User: The target is an abortive infection protein-like C-terminal domain-containing protein from Pseudomonadota: MNEYLLHDPSWNGPLIVAVQRAITETFSKSDWNEVGHLTGLHAYITSHKRLLRSLDWGDPDYTDCVFEVITRLQHHNGQALALLIEHPKVLPLLEVSVPSHLHQLGVSVGHVRAVAPSLSASEVVRRALTDADQLIETNGAQSAVDRLHTAMHGYLKAECAAASIAIPPDATLTQAFKALRTNHPALADLGAHTTDVAKVLQSFASVLDALNTVRNHGSVAHPNEHLIEAPEAFLFVNAVRTLFHYLNNKLGH

The starting minibinder is: MSPNEKLFKRLLRKYDEAEDEFKPMFLGMMKAAAVWFMDYETLFRFLDADDEEKVEIAREVVERL

A model of the two together, with the target as the first chain:
Amino acid sequence: MNEYLLHDPSWNGPLIVAVQRAITETFSKSDWNEVGHLTGLHAYITSHKRLLRSLDWGDPDYTDCVFEVITRLQHHNGQALALLIEHPKVLPLLEVSVPSHLHQLGVSVGHVRAVAPSLSASEVVRRALTDADQLIETNGAQSAVDRLHTAMHGYLKAECAAASIAIPPDATLTQAFKALRTNHPALADLGAHTTDVAKVLQSFASVLDALNTVRNHGSVAHPNEHLIEAPEAFLFVNAVRTLFHYLNNKLGH
Amino acid sequence: MSPNEKLFKRLLRKYDEAEDEFKPMFLGMMKAAAVWFMDYETLFRFLDADDEEKVEIAREVVERL
Repeated sequence: MNEYLLHDPSWNGPLIVAVQRAITETFSKSDWNEVGHLTGLHAYITSHKRLLRSLDWGDPDYTDCVFEVITRLQHHNGQALALLIEHPKVLPLLEVSVPSHLHQLGVSVGHVRAVAPSLSASEVVRRALTDADQLIETNGAQSAVDRLHTAMHGYLKAECAAASIAIPPDATLTQAFKALRTNHPALADLGAHTTDVAKVLQSFASVLDALNTVRNHGSVAHPNEHLIEAPEAFLFVNAVRTLFHYLNNKLGH
Repeated sequence: MSPNEKLFKRLLRKYDEAEDEFKPMFLGMMKAAAVWFMDYETLFRFLDADDEEKVEIAREVVERL
């Protein structure tokens, strides 16, 4: 990314506005917590008098709070604006609103992917995520979960292989994730709060273990044979989406 | 109550109702849901706790929602 343009106040104004609008439209409390951990300003974000409260209540001053927080993040962490631009909830909106700014920064909106009969591992995950919302809405929650597990498992194994990280052939989804997080250079140092960020990433990986349990225990013999319903299935979708987009961006794809 | 807070409260109820075999699954889902809404101090107190204390913290959090 072109760091001179990114931090040039005579150029970056429309980009900052676009980032602020994207965040205002898409960020939950959870997204703010993640960004706080990744930038080293979690205490500032969570102790801000208005940001999370105005978000929760839908108050009109939320948009000004978002600007204030972005400004503080930029001053504290020179990589913060880049992290926000590449955030999976932000980048797709910037591709629509400020495509020329992204081009001038040299921001890749994605890898060059072969759209061929055989899909790349990341495209398999994207398709599973796209289909999941519709499947859950039509009582296909178990099918959505099964597809997400298969897709994410294949993705994590492929990323380990691409980075020459050895894993057992029968590695579980969680084992593949732990191997990737522990051994991949892009994930080795997550900044001043590396331990806290690692715990947060592992919390999302705990949902991946739950996917295994749900997949393996679709029994008709017990009163709990339907272990998940739509709310749990949407949690799986959101956790996989967050983890996938974070990993995909961080690993240079 | 936000969607993430409603989800966390629901997961705690499912944890309480679940057979022992499935309680770890619901606790794992609560860990991810917590990241989306808990403040920093509460979140890391929750994540660092053992499973018994995690459930106690979860009840404390839900009671305040």

Where do they meet?

Model: The binder's second helix lies along a hydrophobic patch that includes the target's Val200, Phe204, Val207, Leu227 and Leu235. Its first helix faces the target's Glu229 and Glu232, and its third faces Asp196 and Lys199. All structures and shifts in binding here are computed, not measured.

User: What happens in the first round, with binder Met29 to Ile and Tyr40 to Trp?

Model: It scores below the start. Met29 rests against the target's Ala210, Leu235 and Phe236, and Tyr40 hydrogen-bonds to its Asp196. The variant has no reliable docked structure, so blame is hard to assign.

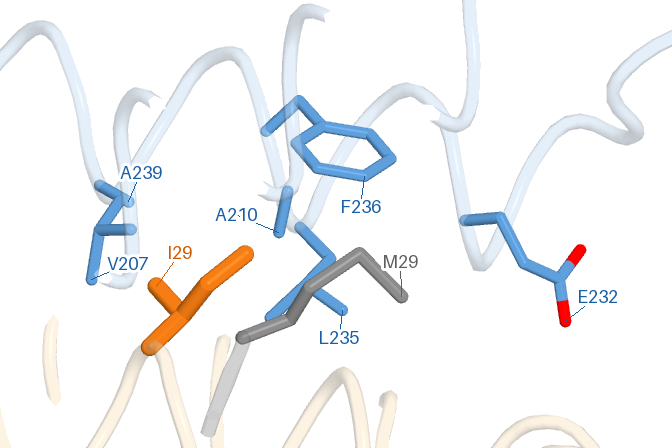
Met29 to Ile near target Leu235 and Phe236, with the old side chain gray, the new one orange and target residues blue. The close-ups each come from a single predicted structure, whose polar contacts are dashed; the text counts only contacts that most of the models share.

User: And Met29 to Leu, with Asp39 to Pro in a binder loop?

Model: This also scores below the start, without a dependable pose. Asp39 has no steady target contact to lose. Unbranched, flexible Met may fit position 29 better than Ile or Leu, though neither is tried alone.

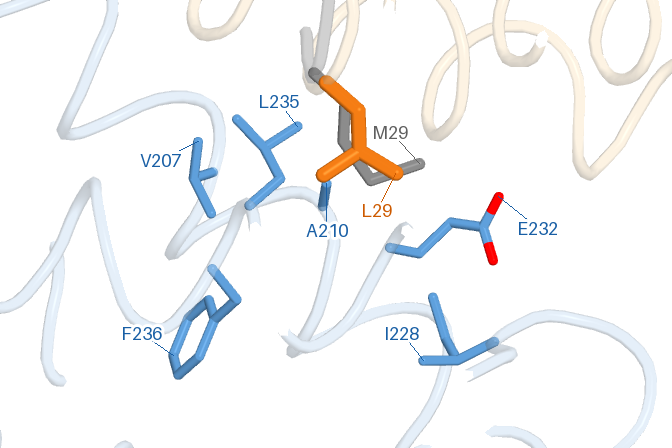
Met29 to Leu near target Ala210, Leu235 and Phe236.

User: What about Gly28 to Tyr and Val35 to Asn, in the second helix?

Model: The pair scores below the start, and its placement is uncertain. Tyr may crowd the spot where Gly28 grazes the target's Val207, while polar Asn seems ill suited to replace Val35 against the target's Val200 and Phe204.

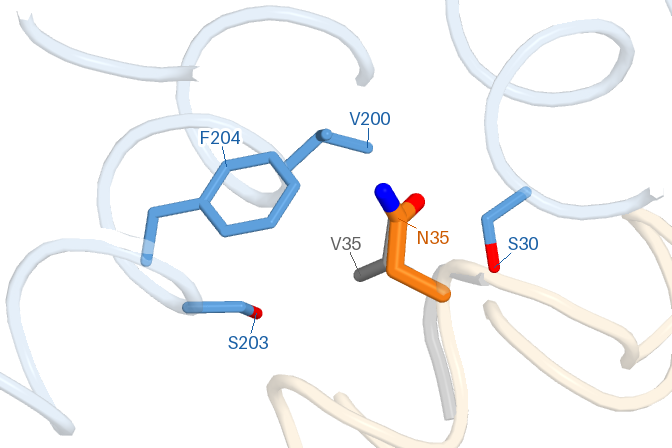
Val35 to Asn, overlaid on the earlier pose, near target Val200 and Phe204.

User: Loop residue Glu21 to Leu, with second-helix Ala33 to His?

Model: The score falls below the start's, and no clear pose emerges. Leu cannot make Glu21's hydrogen bond to the target's His217, and His may be too bulky where Ala33 brushes its Leu235.

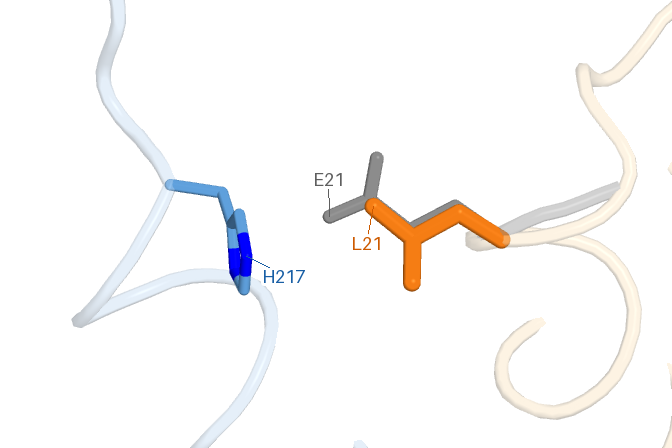
Glu21 to Leu, overlaid on the earlier pose, near target His217.

User: Asp39 to Ile, with Leu43 to Phe in the third helix?

Model: Together they score below the start, with uncertain docking. Neither original residue touches the target steadily, so the contacts offer no explanation.

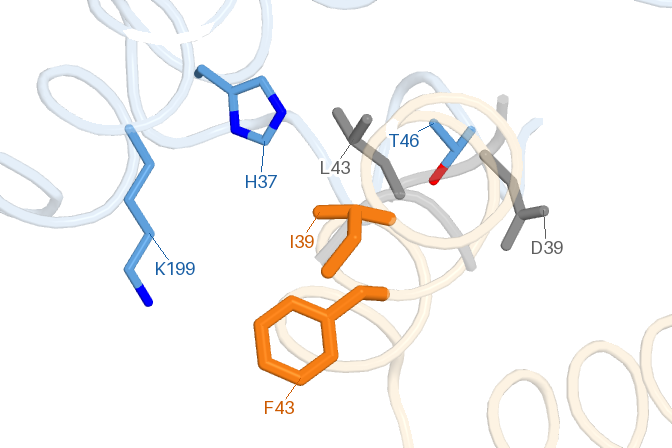
Asp39 to Ile and Leu43 to Phe, overlaid on the earlier pose, near target His37, Thr46 and Lys199.

User: First-helix Lys14 to Arg, with second-helix Met25 to Leu?

Model: This scores above the start and becomes the working design. Lys14 merely leans on the target's Glu232, whereas Arg adds a salt bridge to it and a hydrogen bond to the backbone of target Leu227. Arg's broad, charged tip plausibly helps by serving both partners. Leu25 keeps Met's contacts with the target's Ala210, Val214 and Leu227 but drops Thr213.

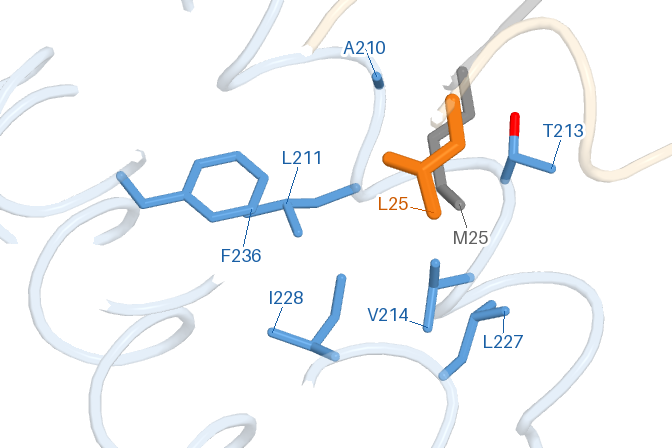
Met25 to Leu near target Ala210, Val214 and Leu227.

User: Arg14 to Gly, with Ala32 to Asn in the second helix?

Model: That scores far below the working design, with no trustworthy pose. Gly removes the side chain behind Arg14's bonds and can weaken a helix. Asn puts a polar group where Ala32 meets the target's Phe204.

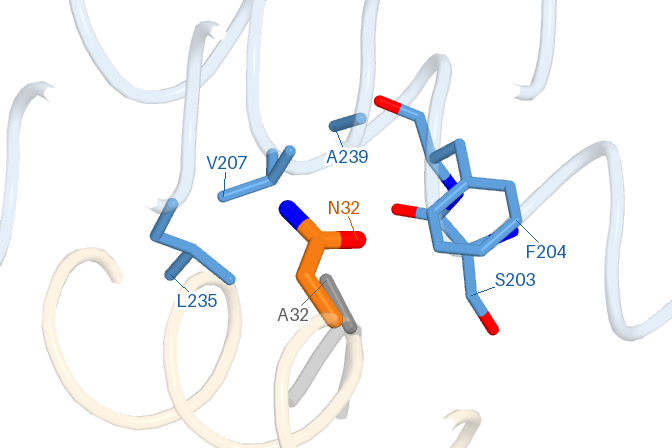
Ala32 to Asn, overlaid on the earlier pose, near target Phe204, Val207 and Leu235.

User: First-helix Arg10 to Ala, with Glu21 to Lys?

Model: The variant scores far below the working design and cannot be placed reliably. Arg10 forms salt bridges with the target's Glu229 and Glu232, which Ala cannot do. That seems the likelier cost, since Glu21 now only skims the target's His217.

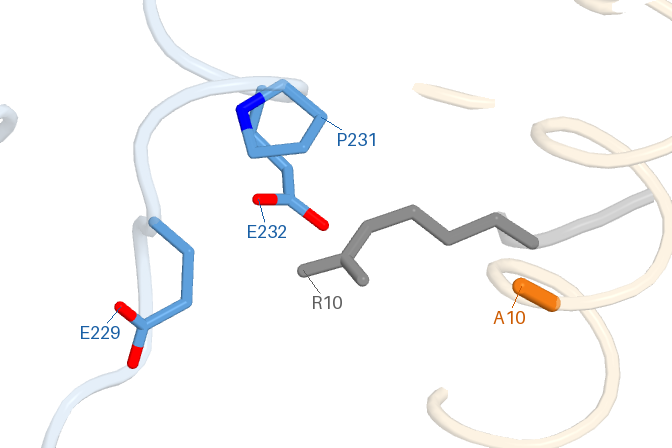
Arg10 to Ala near target Glu229, Pro231 and Glu232.

User: Lys31 to Glu and Ala32 to Gln, neighbors in the second helix?

Model: They score below the working design, and the pose is doubtful. Lys31 has only slight contact with the target's Ser203. Gln, like Asn, may be too large or polar beside the target's Phe204.

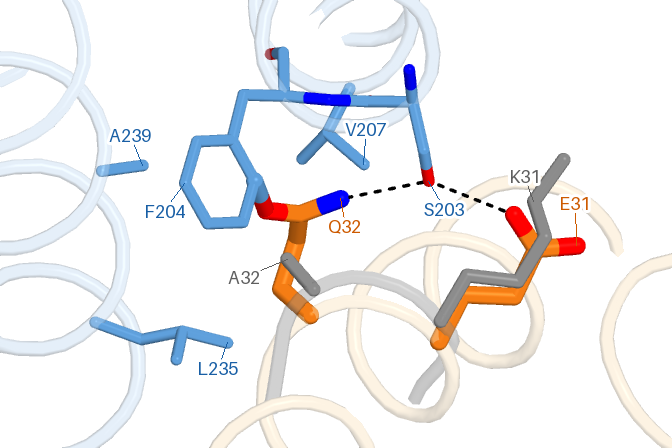
Lys31 to Glu and Ala32 to Gln near target Ser203, Phe204 and Val207.

User: Glu21 to Asp, with second-helix Phe26 to Gly?

Model: The score drops far below the working design's, with no convincing pose. Glu21 has little contact to lose, but Phe26 lies against the target's Leu227. Gly removes that ring and may loosen the helix.

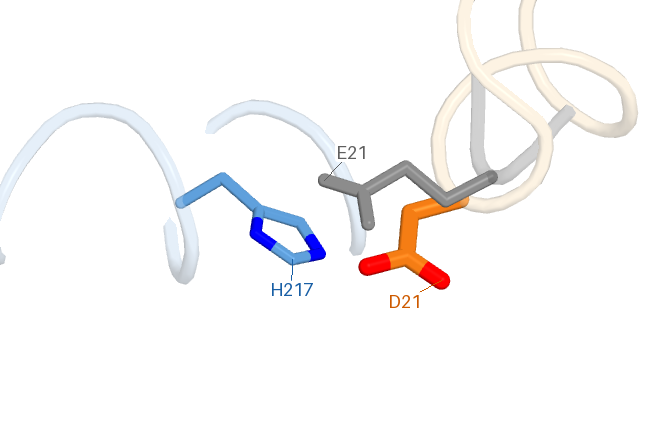
Glu21 to Asp near target His217.

User: Phe22 to Val and Trp36 to Phe, at opposite ends of the second helix?

Model: This scores far above the working design and replaces it. Phe22 presses on the target's Leu227, which Val only grazes. Phe36 keeps Trp's contacts with the target's Phe204, Leu235 and Asn238, losing Ala239. Binder Ala32 and Ala33 now both pack against target Leu235, so the smaller side chains may let the helix settle closer, though neither can be credited alone.

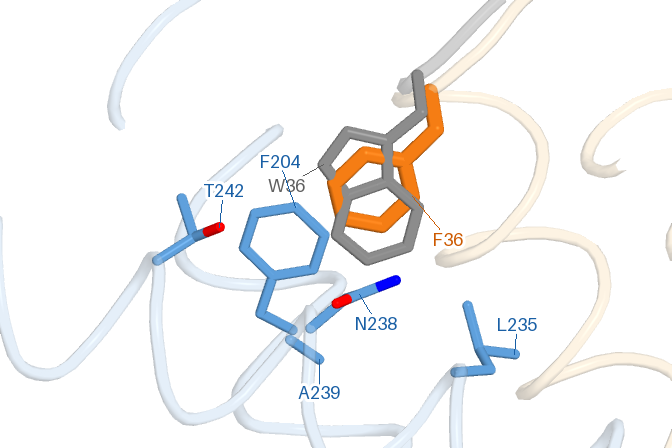
Trp36 to Phe near target Phe204, Leu235 and Asn238.

User: Arg10 to Lys and Arg14 to Lys?

Model: These score far below the working design. Lys10 keeps both salt bridges but loses Arg's packing on the target's Pro231. Lys14 loses the salt bridge to target Glu232 and the hydrogen bonds Arg now makes to the backbone of target His226 and Leu227. Positive charge alone seems insufficient.

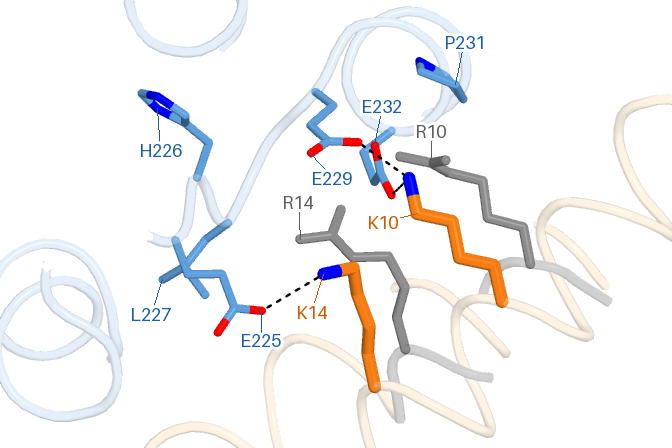
Arg10 to Lys and Arg14 to Lys near target His226, Leu227, Glu229 and Glu232.

User: Glu21 to Thr and Gly28 to Ala?

Model: The pair scores above the working design, and both changes carry forward. Thr21, like Glu, only brushes the target's Val214. Ala28 packs against target Val207, which Gly hardly reaches. Its methyl group may fill a small gap and steady the helix, though its share is not isolated.

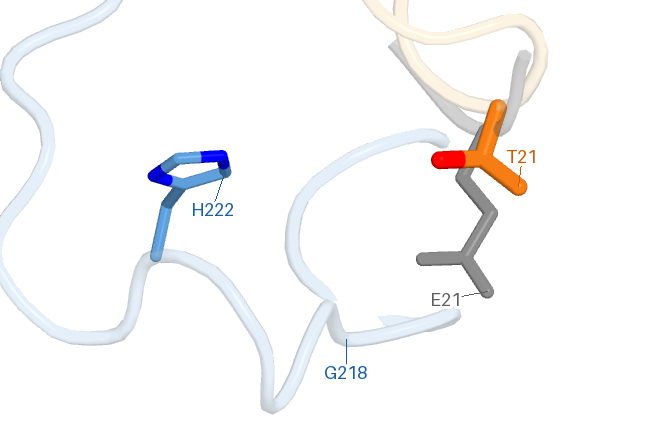
Glu21 to Thr near target Gly218 and His222.

User: First-helix Leu11 to His, with Ala28 to Trp?

Model: That lands far below the working design's score, without a credible pose. Leu11 lightly touches the target's Glu232 and Leu235. Trp, like Tyr earlier, probably overfills the space where Ala28 meets target Val207.

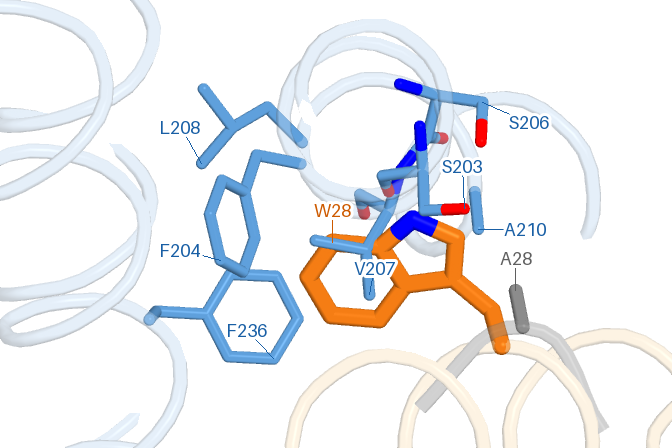
Ala28 to Trp, overlaid on the earlier pose, near target Ser203, Val207 and Ala210.

User: Tyr40 to Arg and Phe44 to Ile, in the third helix?

Model: It scores below the working design. Tyr40 hydrogen-bonds to the target's His193 and Asp196, while Arg keeps the first bond and forms a salt bridge with Asp196. Ile44 retains Phe's contact with target Asp196 but loses Lys199 and Val200. Binder Leu47 picks up Lys199, perhaps too little to make up for the missing ring.

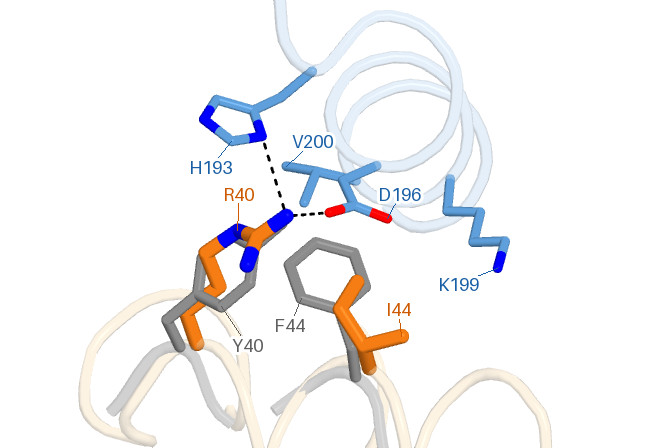
Tyr40 to Arg and Phe44 to Ile near target His193, Asp196, Lys199 and Val200.

User: Leu25 to Met and Phe36 to Leu?

Model: The result scores far below the working design. Met25 trades the target's Ala210 and Leu211 for Val214 and Ile228, and binder Met29 loses its contact with Ile228. Leu36 leaves target Phe204 and only skims Leu235 and Asn238, suggesting this spot needs a ring.

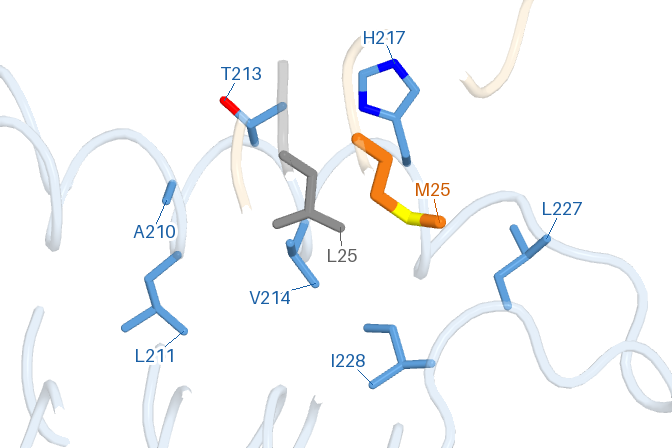
Leu25 to Met near target Ala210, Leu211, Val214 and Ile228.

User: Loop residue Glu19 to Asn, with Val35 to Phe?

Model: They score far below the working design. Asn19 loses Glu's faint contacts with the target's Ser219 and His222. Phe35 adds target Ser203 to Val's contacts, but binder Met29 loses target Val207 and Phe236. The larger ring may be levering the helix away.

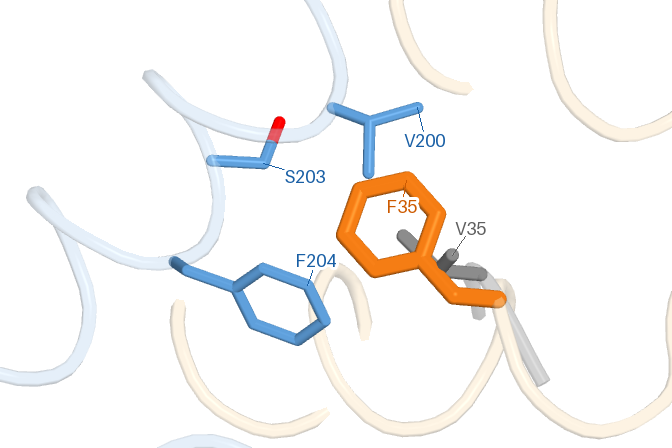
Val35 to Phe near target Val200, Ser203 and Phe204.

User: Val35 to Ile and Tyr40 to Gln?

Model: This too scores far below the working design. Ile35 touches the target's Val200 and Phe204 just as Val does. Gln40 loses Tyr's hydrogen bonds to target His193 and Asp196, which looks the likelier cause.

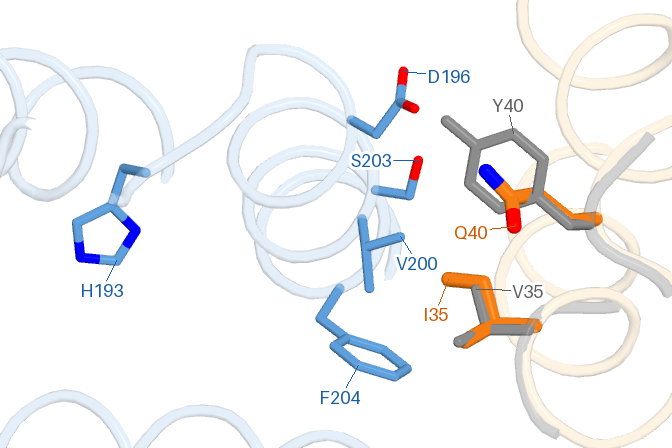
Val35 to Ile and Tyr40 to Gln near target His193, Asp196, Val200 and Phe204.

User: Which design is best overall?

Model: The one carrying Lys14 to Arg, Glu21 to Thr, Phe22 to Val, Met25 to Leu, Gly28 to Ala and Trp36 to Phe. It scores far above the start, with a confidently predicted interface.

Its sequence is: MSPNEKLFKRLLRRYDEAEDTVKPLFLAMMKAAAVFFMDYETLFRFLDADDEEKVEIAREVVERL

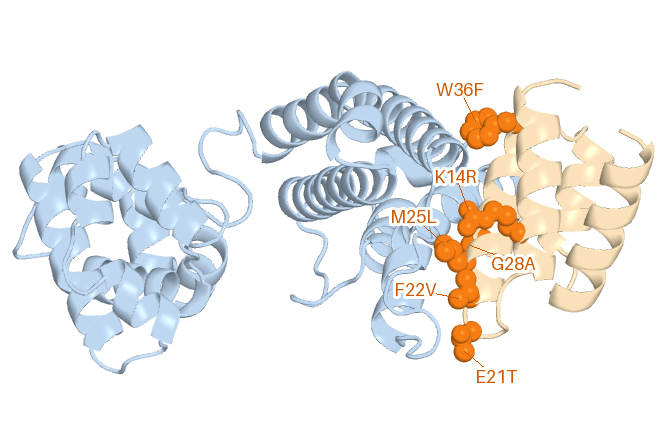
The final complex, with the target pale blue, the binder pale orange and side chains that differ from the start as orange spheres.

User: What does this target want from a binder?

Model: The predictions favor a snug hydrophobic helix with polar anchors on either side. Binder Leu25, Met29, Val35 and Phe36 cover the target's patch from Leu227 to Val200, while small Ala28, Ala32 and Ala33 sit close against target Val207 and Leu235.

On one flank, they favor binder Arg10 and Arg14 for the target's Glu229, Glu232 and nearby backbone, with binder Leu7 on target Pro231 and Leu235. On the other, they favor binder Tyr40 bonding to target His193 and Asp196, Phe44 covering target Val200, and Asp48 pairing with target Lys199.

Since changes come in pairs, single preferences remain inferences. The predictions argue against bulky or polar residues at binder positions 28, 32, 33 and 35, branched ones at 29, Lys in place of the two arginines, and removing the rings at 26, 36, 40 and 44.